# Replacements at an antibody interface with a Bacillus cereus group DUF4183 protein

The site on this DUF4183 domain-containing protein from the Bacillus cereus group poses a mixed chemical problem. Greasy valine, isoleucine and leucine side chains lie beside charged residues and exposed loop backbone, so a binder must cover nonpolar surface without stranding polar groups.

Target sequence, possibly one domain of the protein: MKKRNIQHINNASHLQSIGPTFPPFVTPHPRILKSDNLIYFALGNGKKMVFTNSDAIPQLSTSKILSSQEYSYANLFINGFLQPTVLYTIEKGCLILLTNEAPSVNVPVMLQFIVNYI

Starting antibody Fv: VH: QVQLQESGPGLVKPSETLSLTCTVSGYSIDSNDFWGWIRQPPGKGLEWIGSIHHSEYTKYNPSLKTRVTISVDTSKNQFSLKLSSVTAADTAVYYCARKGFLKGSKTPVLTPVLDIWGQGTMVTVSS VL: QSALTQPPSASGSPGQSVTISCTGTSSDIGDNNYVSWYQQHPGKAPKLMIYEVSDRPSGVPDRFSGSKSGNTASLTVSGLQAEDEADYYCSSGEGKLTWVFGGGTKLTVL

Computed backbone of the complex, before any changes:
């Protein structure tokens, strides 16, 4: 921290900063928070509005459908588009879509669970 | 026209297992609906027991969860209730019902409702 | 386990209006639009009368209306008729996979 100049107008021909310097305030470097990014991946069939663990495509999934106590937050993507949370409900092992129409045949239905550790 | 009909023994001995079947006609149980059991002790109110999706996903009333099993047989268009270790407190009329989803006016999303009920069957637990 | 509280009885004369209350928590009622009402005549199965707080399924007369304020939902039966004498249950679909009923209200038409 640079010392402020304390100056009186009595001698304006010479300006010199005189005073104690303070050591810089050092804030801790931010720590990278450890997080898991878990994926439940399924496909629409034009009719299905209720997706369970049995609908998962295992090769593309790293997680079952988690309960709200097992993640920090979740995102639903249908055909790559993030869905507002009011359009669906997640419970352990079950995703219910509350929209008027089901995802079409082979449309990706992906739940992303983010788990942040303290 | 969708109809639900309960069937099973009307008398069950204490400590035994109560077993009921609901037959669904005019509609496939292989749907997005949930299929539920509700009971009503004589002169008392309604109590939700649990529900099942045709994928076999189940959800139970926590107060009964340790004694309840609900199952589904899609080939017969039926779902069933088993309640173990019964006592006189389990004497009730047992209803099966469809938990469907209807569009309302207040939100852009579907609302869960118990829109179709069976006629109910009385089960008495007596020694 | 979360209980919805209803008065045990209500009454009115033919042609009058009667309101039945249903009180719960914010998660049961106040912040929850999955509130429904069921009518049950003696010896019969319940019938859905109101869903999503105030919507009527097809075949339910418009003299049945629903509303909510704060943590209290209300069913109003206007133009009271003899056949409206029944038990009335409110319900909440907590989490959409679970289901809870109020204790019921016996409506008497005088």
């Amino acid at each position: 921290m640079k010392k402020r100049n304390i100056q009186h107008i009595n001698n304006a021909s010479h300006l010199q900063s005189i005073g104690p310097t303070f050591p810089p305030f050092v804030t801790p470097h931010p720590r990278i928070l450890k997080s898991d990014n878990l994926i439940y991946f399924a496909l629409g069939n034009g009719k299905k509005m209720v997706f369970t663990n049995s609908d998962a495509i295992p090769q593309l999934s790293t997680s079952k459908i988690l309960s709200s106590q097992e993640y920090s937050y979740a995102n639903l993507f249908i055909n790559g588009f993030l869905q507002p949370t009011v359009l669906y409900t997640i419970e352990k092992g079950c995703l219910i879509l509350l929209t008027n129409e089901a995802p079409s045949v082979n449309v990706p239905v992906m739940l992303q669970f983010i788990v942040n550790y303290i | 026209q969708v109809q639900l009909q309960e069937s099973g023994p009307g008398l069950v001995k204490p400590s035994e297992t109560l077993s009921l079947t609901c037959t669904v006609s005019g509609y496939s149980i292989d749907s997005n609906d949930f299929w539920g059991w509700i009971r009503q002790p004589p002169g008392k109110g309604l109590e939700w027991i649990g529900s099942i999706h045709h994928s076999e996903y189940t959800k139970y009333n926590p107060s009964l969860k340790t004694r309840v099993t609900i199952s589904v047989d899609t080939s017969k268009n039926q779902f069933s209730l088993k309640l173990s270790s019964v006592t006189a407190a389990d004497t009730a009329v047992y209803y099966c019902a469809r938990k469907g989803f209807l569009k309302g006016s207040k939100t852009p999303v579907l609302t869960p409702v118990l829109d179709i009920w069976g006629q109910g069957t009385m089960v008495t637990v007596s020694s | 386990q979360s209980a919805l509280t209803q008065p045990p009885s209500a009454s009115g004369s033919p042609g009058q209006s009667v309101t039945i209350s249903c009180t719960g928590t914010s998660s049961d009622i106040g912040d929850n639009n999955y509130v429904s009402w069921y009518q049950q005549h003696p010896g019969k199965a319940p019938k859905l009368m109101i869903y999503e707080v105030s919507d009527r399924p097809s075949g339910v007369p418009d003299r049945f209306s629903g509303s909510k304020s704060g943590n209290t939902a209300s069913l109003t039966v206007s133009g009271l008729q003899a056949e409206d004498e029944a038990d009335y249950y409110c319900s909440s679909g907590e989490g959409k996979l679970t289901w809870v009923f109020g204790g019921g209200t016996k409506l008497t038409v005088l």

HC and LC mark the binder's heavy and light chains, each numbered sequentially. All structures and effects reported here come from computed predictions of the interface, not from measurement. Each variant is built on, and compared with, the incumbent, the best design so far.

## 1. CDR-H1, H3 and L3

HC Phe34→Tyr + HC Lys103→Pro + LC Lys96→Arg scores far below the starting design, which remains the incumbent. No reliable binding mode emerges. Originally, HC Phe34 rests against target Val50 and Ile96, HC Lys103 grazes target Asn100, and LC Lys96 lies along target Thr89 and Leu98, hydrogen-bonding to the threonine. A hydroxyl in the nonpolar patch, a stiffened loop or a bulkier cation could each be responsible.

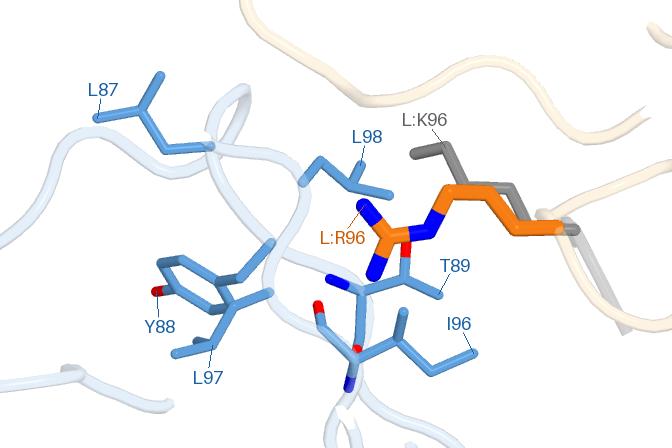
LC Lys96→Arg, overlaid on the earlier pose near target Thr89 and Leu98, with the old side chain gray, the new one orange and target residues blue. Dashes in these pictures mark polar contacts in a single prediction; the discussion ignores those that don't recur across predictions.

## 2. CDR-H1 and H2

With HC Phe34→Tyr + HC Tyr57→Trp, predicted affinity falls steeply, and both replacements are dropped. The model again cannot place the antibody with confidence. In the incumbent, HC Tyr57 covers target Thr52, Lys92, Gly93 and Cys94 and hydrogen-bonds to the Lys92 backbone. Tryptophan may fit this turn poorly, although the repeated HC Phe34→Tyr is equally suspect.

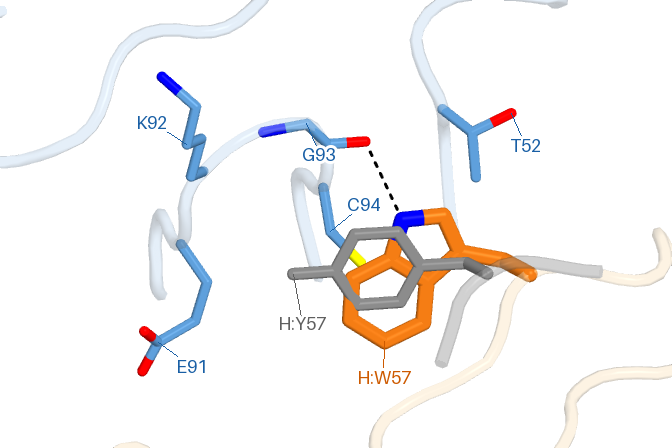
HC Tyr57→Trp beside target Thr52 and Glu91 through Cys94.

## 3. CDR-H3

HC Gly104→Ile scores above the incumbent and takes its place. Neither residue makes steady contact with the target, and HC Val109 loses its packing against target Leu87 and Leu98, so the contacts do not explain the gain. A branched side chain may restrict the loop's flexibility in a useful way.

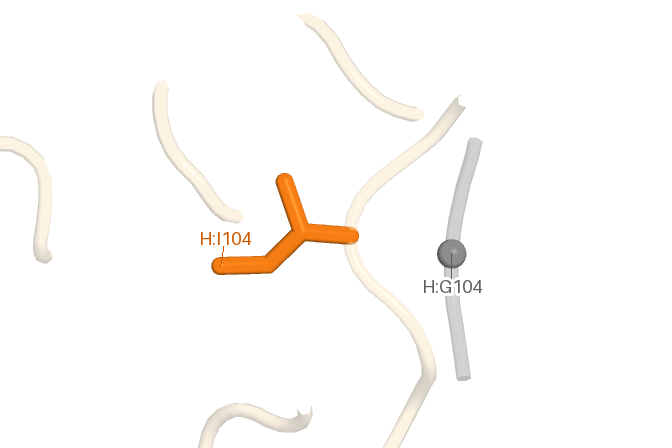
HC Gly104→Ile, with no target residue close enough to draw.

## 4. CDR-H2, H3 and L3

Predicted affinity rises with HC Glu56→Gly + HC Pro108→Gly + LC Gly95→Ser, and all three are carried forward. LC Ser95 hydrogen-bonds to target Glu91, which the glycine only brushed; a small hydroxyl is a natural partner for a carboxylate. HC Gly108 keeps only the proline's marginal contact with target Asn100, HC Val109 regains target Leu98, and HC position 56 stays off the interface. The new bond is a plausible contributor, but its effect is not isolated.

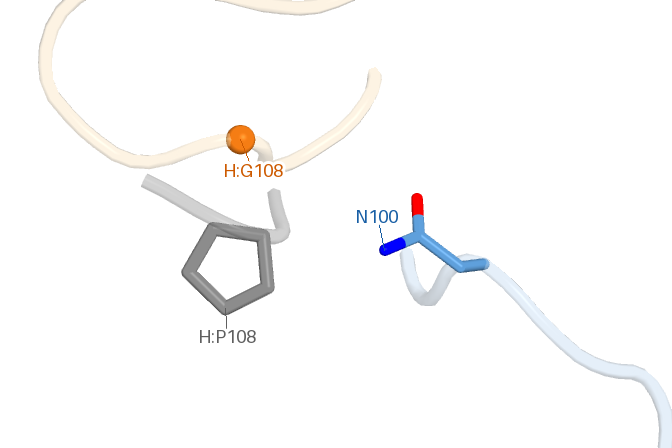
HC Pro108→Gly near target Asn100.

## 5. CDR-H3

HC Leu110→Val alone causes a large fall in predicted affinity and is discarded. Valine preserves the backbone-to-backbone hydrogen bond and packing with target Leu98 but no longer reaches target Thr99. Neighboring HC Val109 also loses Leu98. The backbone bond thus appears insufficient by itself, and leucine's extra length probably helps seat this stretch against the target loop.

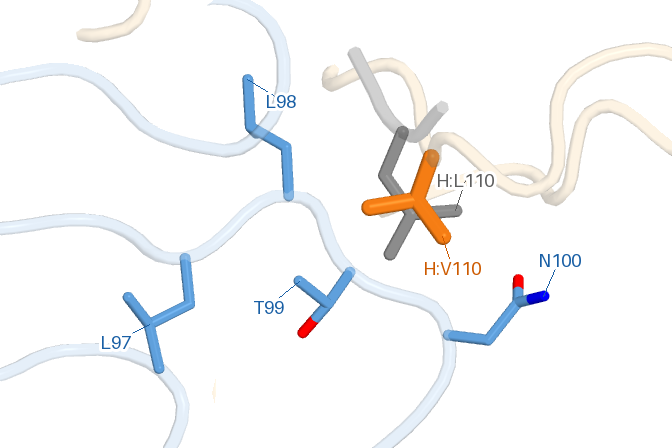
HC Leu110→Val alongside target Leu97 through Asn100.

## 6. CDR-H1, H3 and L3

HC Asn32→His + HC Val109→Leu + LC Lys96→Arg scores far below the incumbent and is set aside. Its docking is too uncertain to assign contacts. Beforehand, the HC Asn32 amide hydrogen-bonds to the backbone of target Lys47 and Met49, a geometry that a histidine ring may not reproduce. HC Val109 and LC Lys96 both touch target Leu98, so enlarging both could crowd it.

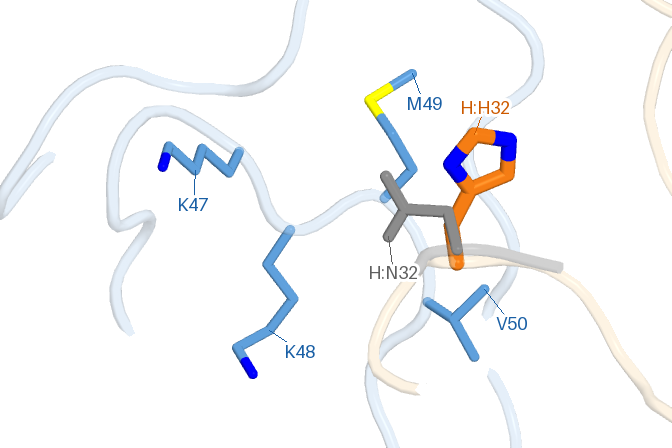
HC Asn32→His, overlaid on the earlier pose beside target Lys47 through Val50.

## 7. CDR-H1 and H3

HC Ile29→Val + HC Gly100→Ser + HC Pro112→Ile leaves predicted affinity essentially unchanged, and the incumbent stands. HC Ile112 reaches target Ile96, where proline had no steady contact, and HC Val109 recovers target Leu87. HC positions 29 and 100 stay clear of the target. The added nonpolar contact either contributes little or is offset elsewhere.

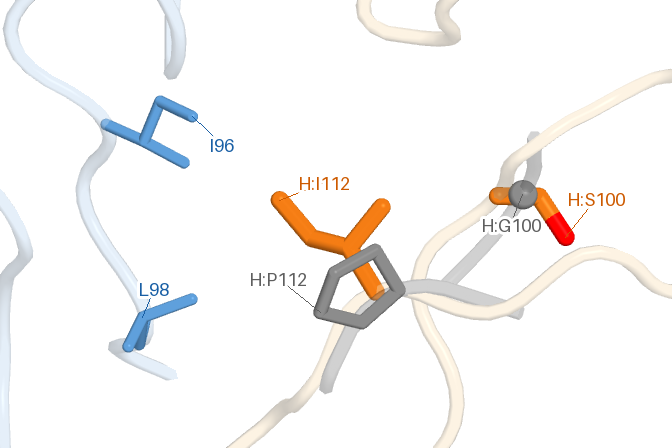
HC Pro112→Ile + HC Gly100→Ser near target Ile96 and Leu98.

## 8. CDR-L1 and L3

LC Tyr34→Asp + LC Trp99→Asp scores above the incumbent and succeeds it. Neither position touches the target steadily, before or after, so contacts offer no explanation. Exchanging aromatic rings for small acids might reposition neighboring loops or favor the approach to a lysine-bearing surface, but both ideas are conjecture.

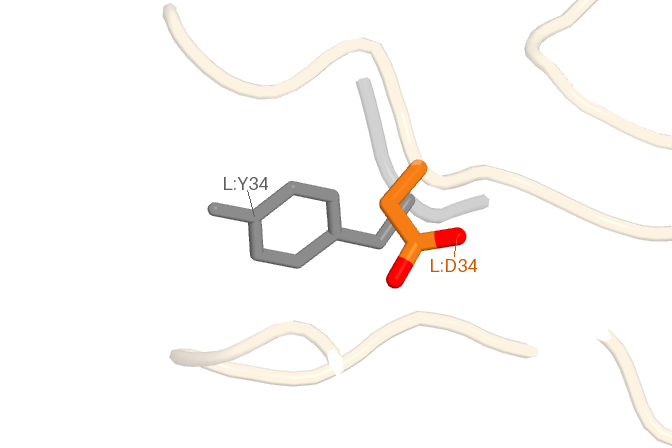
LC Tyr34→Asp, with no target residue within drawing range.

## 9. CDR-H1 and H2

Predicted affinity falls with HC Asn32→Gln + HC His53→Phe + HC Tyr57→Phe, and none is retained. HC Phe57 still covers target Thr52, Gly93 and Cys94 but, lacking a hydroxyl, gives up both the hydrogen bond and the packing with Lys92. The longer HC Gln32 lies against target Lys47 through Met49, and its backbone partners shift from Lys47 and Met49 to Met49 and Val50. HC Phe53 meets target Val50 as histidine did. The lost hydroxyl is a likely cost, though the shifted amide may also matter.

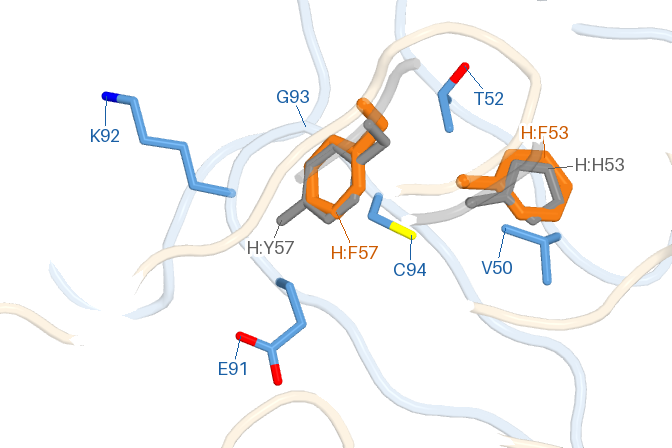
HC Tyr57→Phe + HC His53→Phe against target Val50, Thr52 and Glu91 through Cys94.

## 10. CDR-H1, H3 and L1

For HC Ser31→Thr + HC Gly100→Ser + HC Pro112→Ile + LC Asp28→Leu, predicted affinity rises, making this the incumbent. HC Ile112 skims target Ile96, whereas proline skimmed Leu98, and the other replaced positions have no steady contact. Nearby, HC Asn32 adds packing with target Lys48 and a hydrogen bond to the target Val50 backbone, while HC Phe101 trades target Leu98 for Met49. The benefit therefore seems indirect. The two CDR-H3 replacements brought no net gain in variant 7, so their partners or the changed background may matter.

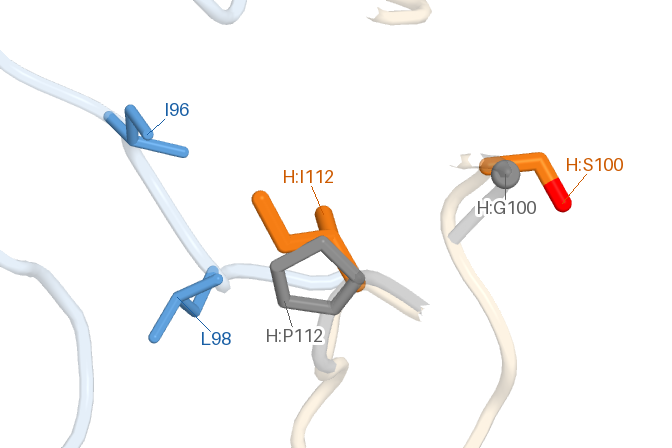
HC Pro112→Ile + HC Gly100→Ser, shown with target Ile96 and Leu98.

## 11. CDR-H2 and L3

HC Ser55→Val + LC Leu97→Glu lowers predicted affinity sharply and is not kept. The prediction settles on no dependable orientation. In the incumbent, HC Ser55 only grazes target Thr52, while LC Leu97 nestles against target Glu91 and Ile96. Glutamate there would put a negative charge between another acid and a hydrocarbon side chain, making it the likelier cause, though valine is not cleared.

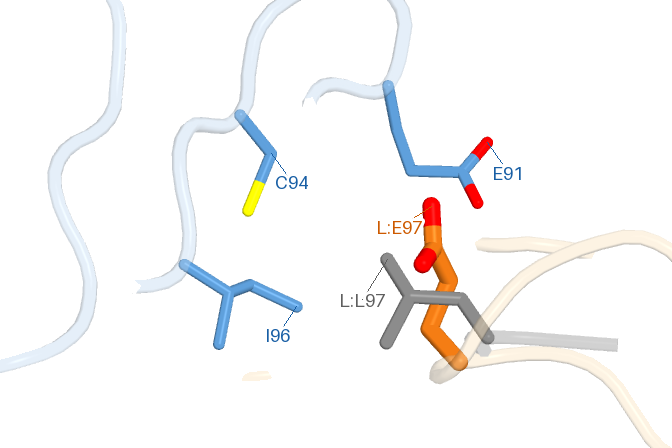
LC Leu97→Glu, overlaid on the earlier pose near target Glu91, Cys94 and Ile96.

## 12. CDR-H2, H3 and L3

The incumbent holds against HC Tyr57→Arg + HC Lys103→Arg + LC Leu97→Met, which scores far below it. HC Arg57 retains the hydrogen bond to the target Lys92 backbone, but its packing shrinks to Cys94 alone, suggesting that the ring matters as well as the donor. HC Arg103 gains a hydrogen bond to target Asn100, while HC Gly108 loses the backbone bond it now makes to that residue and HC Val109 leaves target Leu98. LC Met97 keeps leucine's contacts and adds target Cys94. These additions apparently do not cover the losses.

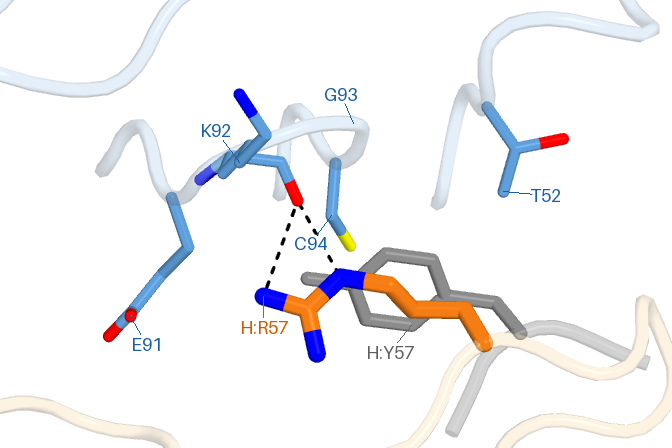
HC Tyr57→Arg beside target Thr52 and Glu91 through Cys94.

## 13. CDR-H3 and L3

A large fall in predicted affinity follows HC Thr111→Pro + LC Lys96→Tyr, so neither is adopted. LC Tyr96 lies against target Thr89 and Leu98 as lysine did, and HC Pro111 loses threonine's faint contact with Leu98. HC Gly108 no longer bonds to target Asn100 and HC Val109 leaves target Leu87, although HC Leu110 picks up Asn100 and LC Leu97 picks up target Cys94. Proline may distort the preceding loop segment, but tyrosine's bulk could also displace it.

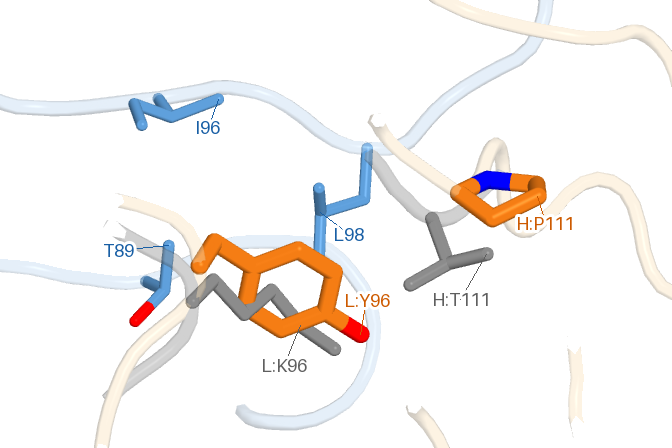
LC Lys96→Tyr + HC Thr111→Pro near target Thr89, Ile96 and Leu98.

## 14. CDR-H1 and L3

HC Phe34→Tyr + LC Ser95→Thr scores far below the incumbent, which is retained. No credible complex is predicted. Threonine could in principle keep serine's hydrogen bond to target Glu91, though its methyl needs room. Every variant containing HC Tyr34 lacks a reliable pose, which suggests that target Val50 and Ile96 accommodate its hydroxyl poorly. That replacement is never tested alone, however.

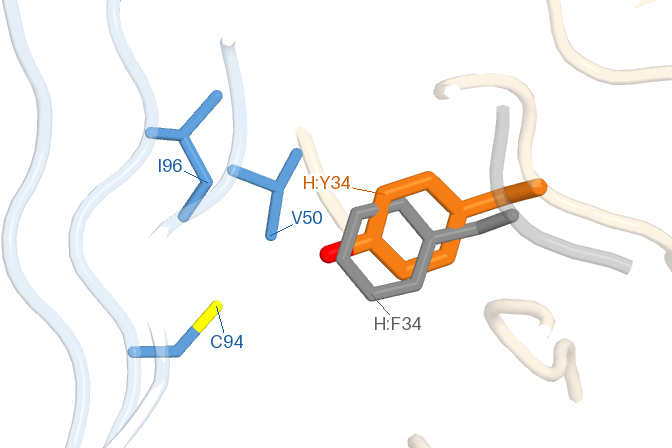
HC Phe34→Tyr near target Val50, Cys94 and Ile96.

## What the predictions favor

Variant 10, which accumulates the replacements of variants 3, 4 and 8, is the best overall. Its predicted affinity is far above that of the starting design, and its interface is modelled with confidence.

Final sequence: VH: QVQLQESGPGLVKPSETLSLTCTVSGYSIDTNDFWGWIRQPPGKGLEWIGSIHHSGYTKYNPSLKTRVTISVDTSKNQFSLKLSSVTAADTAVYYCARKSFLKISKTGVLTIVLDIWGQGTMVTVSS VL: QSALTQPPSASGSPGQSVTISCTGTSSLIGDNNDVSWYQQHPGKAPKLMIYEVSDRPSGVPDRFSGSKSGNTASLTVSGLQAEDEADYYCSSGESKLTDVFGGGTKLTVL

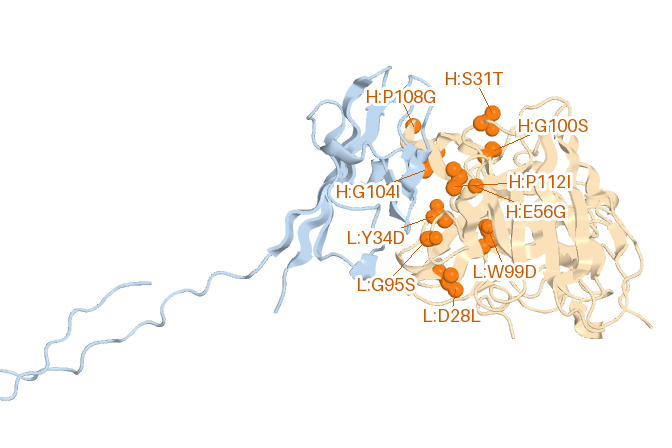
The final complex, with the target pale blue, the binder pale orange and side chains that differ from the start as orange spheres.

The predictions favor nonpolar cover for the target's Val50 and Ile96, supplied by HC Phe34 and Phe101, with HC His53 and LC Leu97 alongside. The target's Leu87 and Leu98 take aliphatic packing from HC Val109, and LC Lys96 lies along its Thr89 and Leu98. HC position 110 needs leucine's reach as well as its backbone bond to target Leu98.

Around this core, the predictions favor well-placed polar groups. These are a short amide at HC Asn32 for the target's Lys47–Val50 backbone, a hydroxyl-bearing ring at HC Tyr57 for its Lys92 turn, and the HC Gly108 backbone for its Asn100. Target Glu91 takes a salt bridge from HC Lys59 and a hydrogen bond from LC Ser95. Further gains come largely from variants that alter loop positions with little direct contact.

The clearest replacement to avoid is valine at HC 110. On evidence from combined replacements only, the predictions also disfavor a hydroxyl at HC 34, substitutes for HC Asn32 or Tyr57, proline at HC 111, bulkier residues at LC 96 and an acid at LC 97.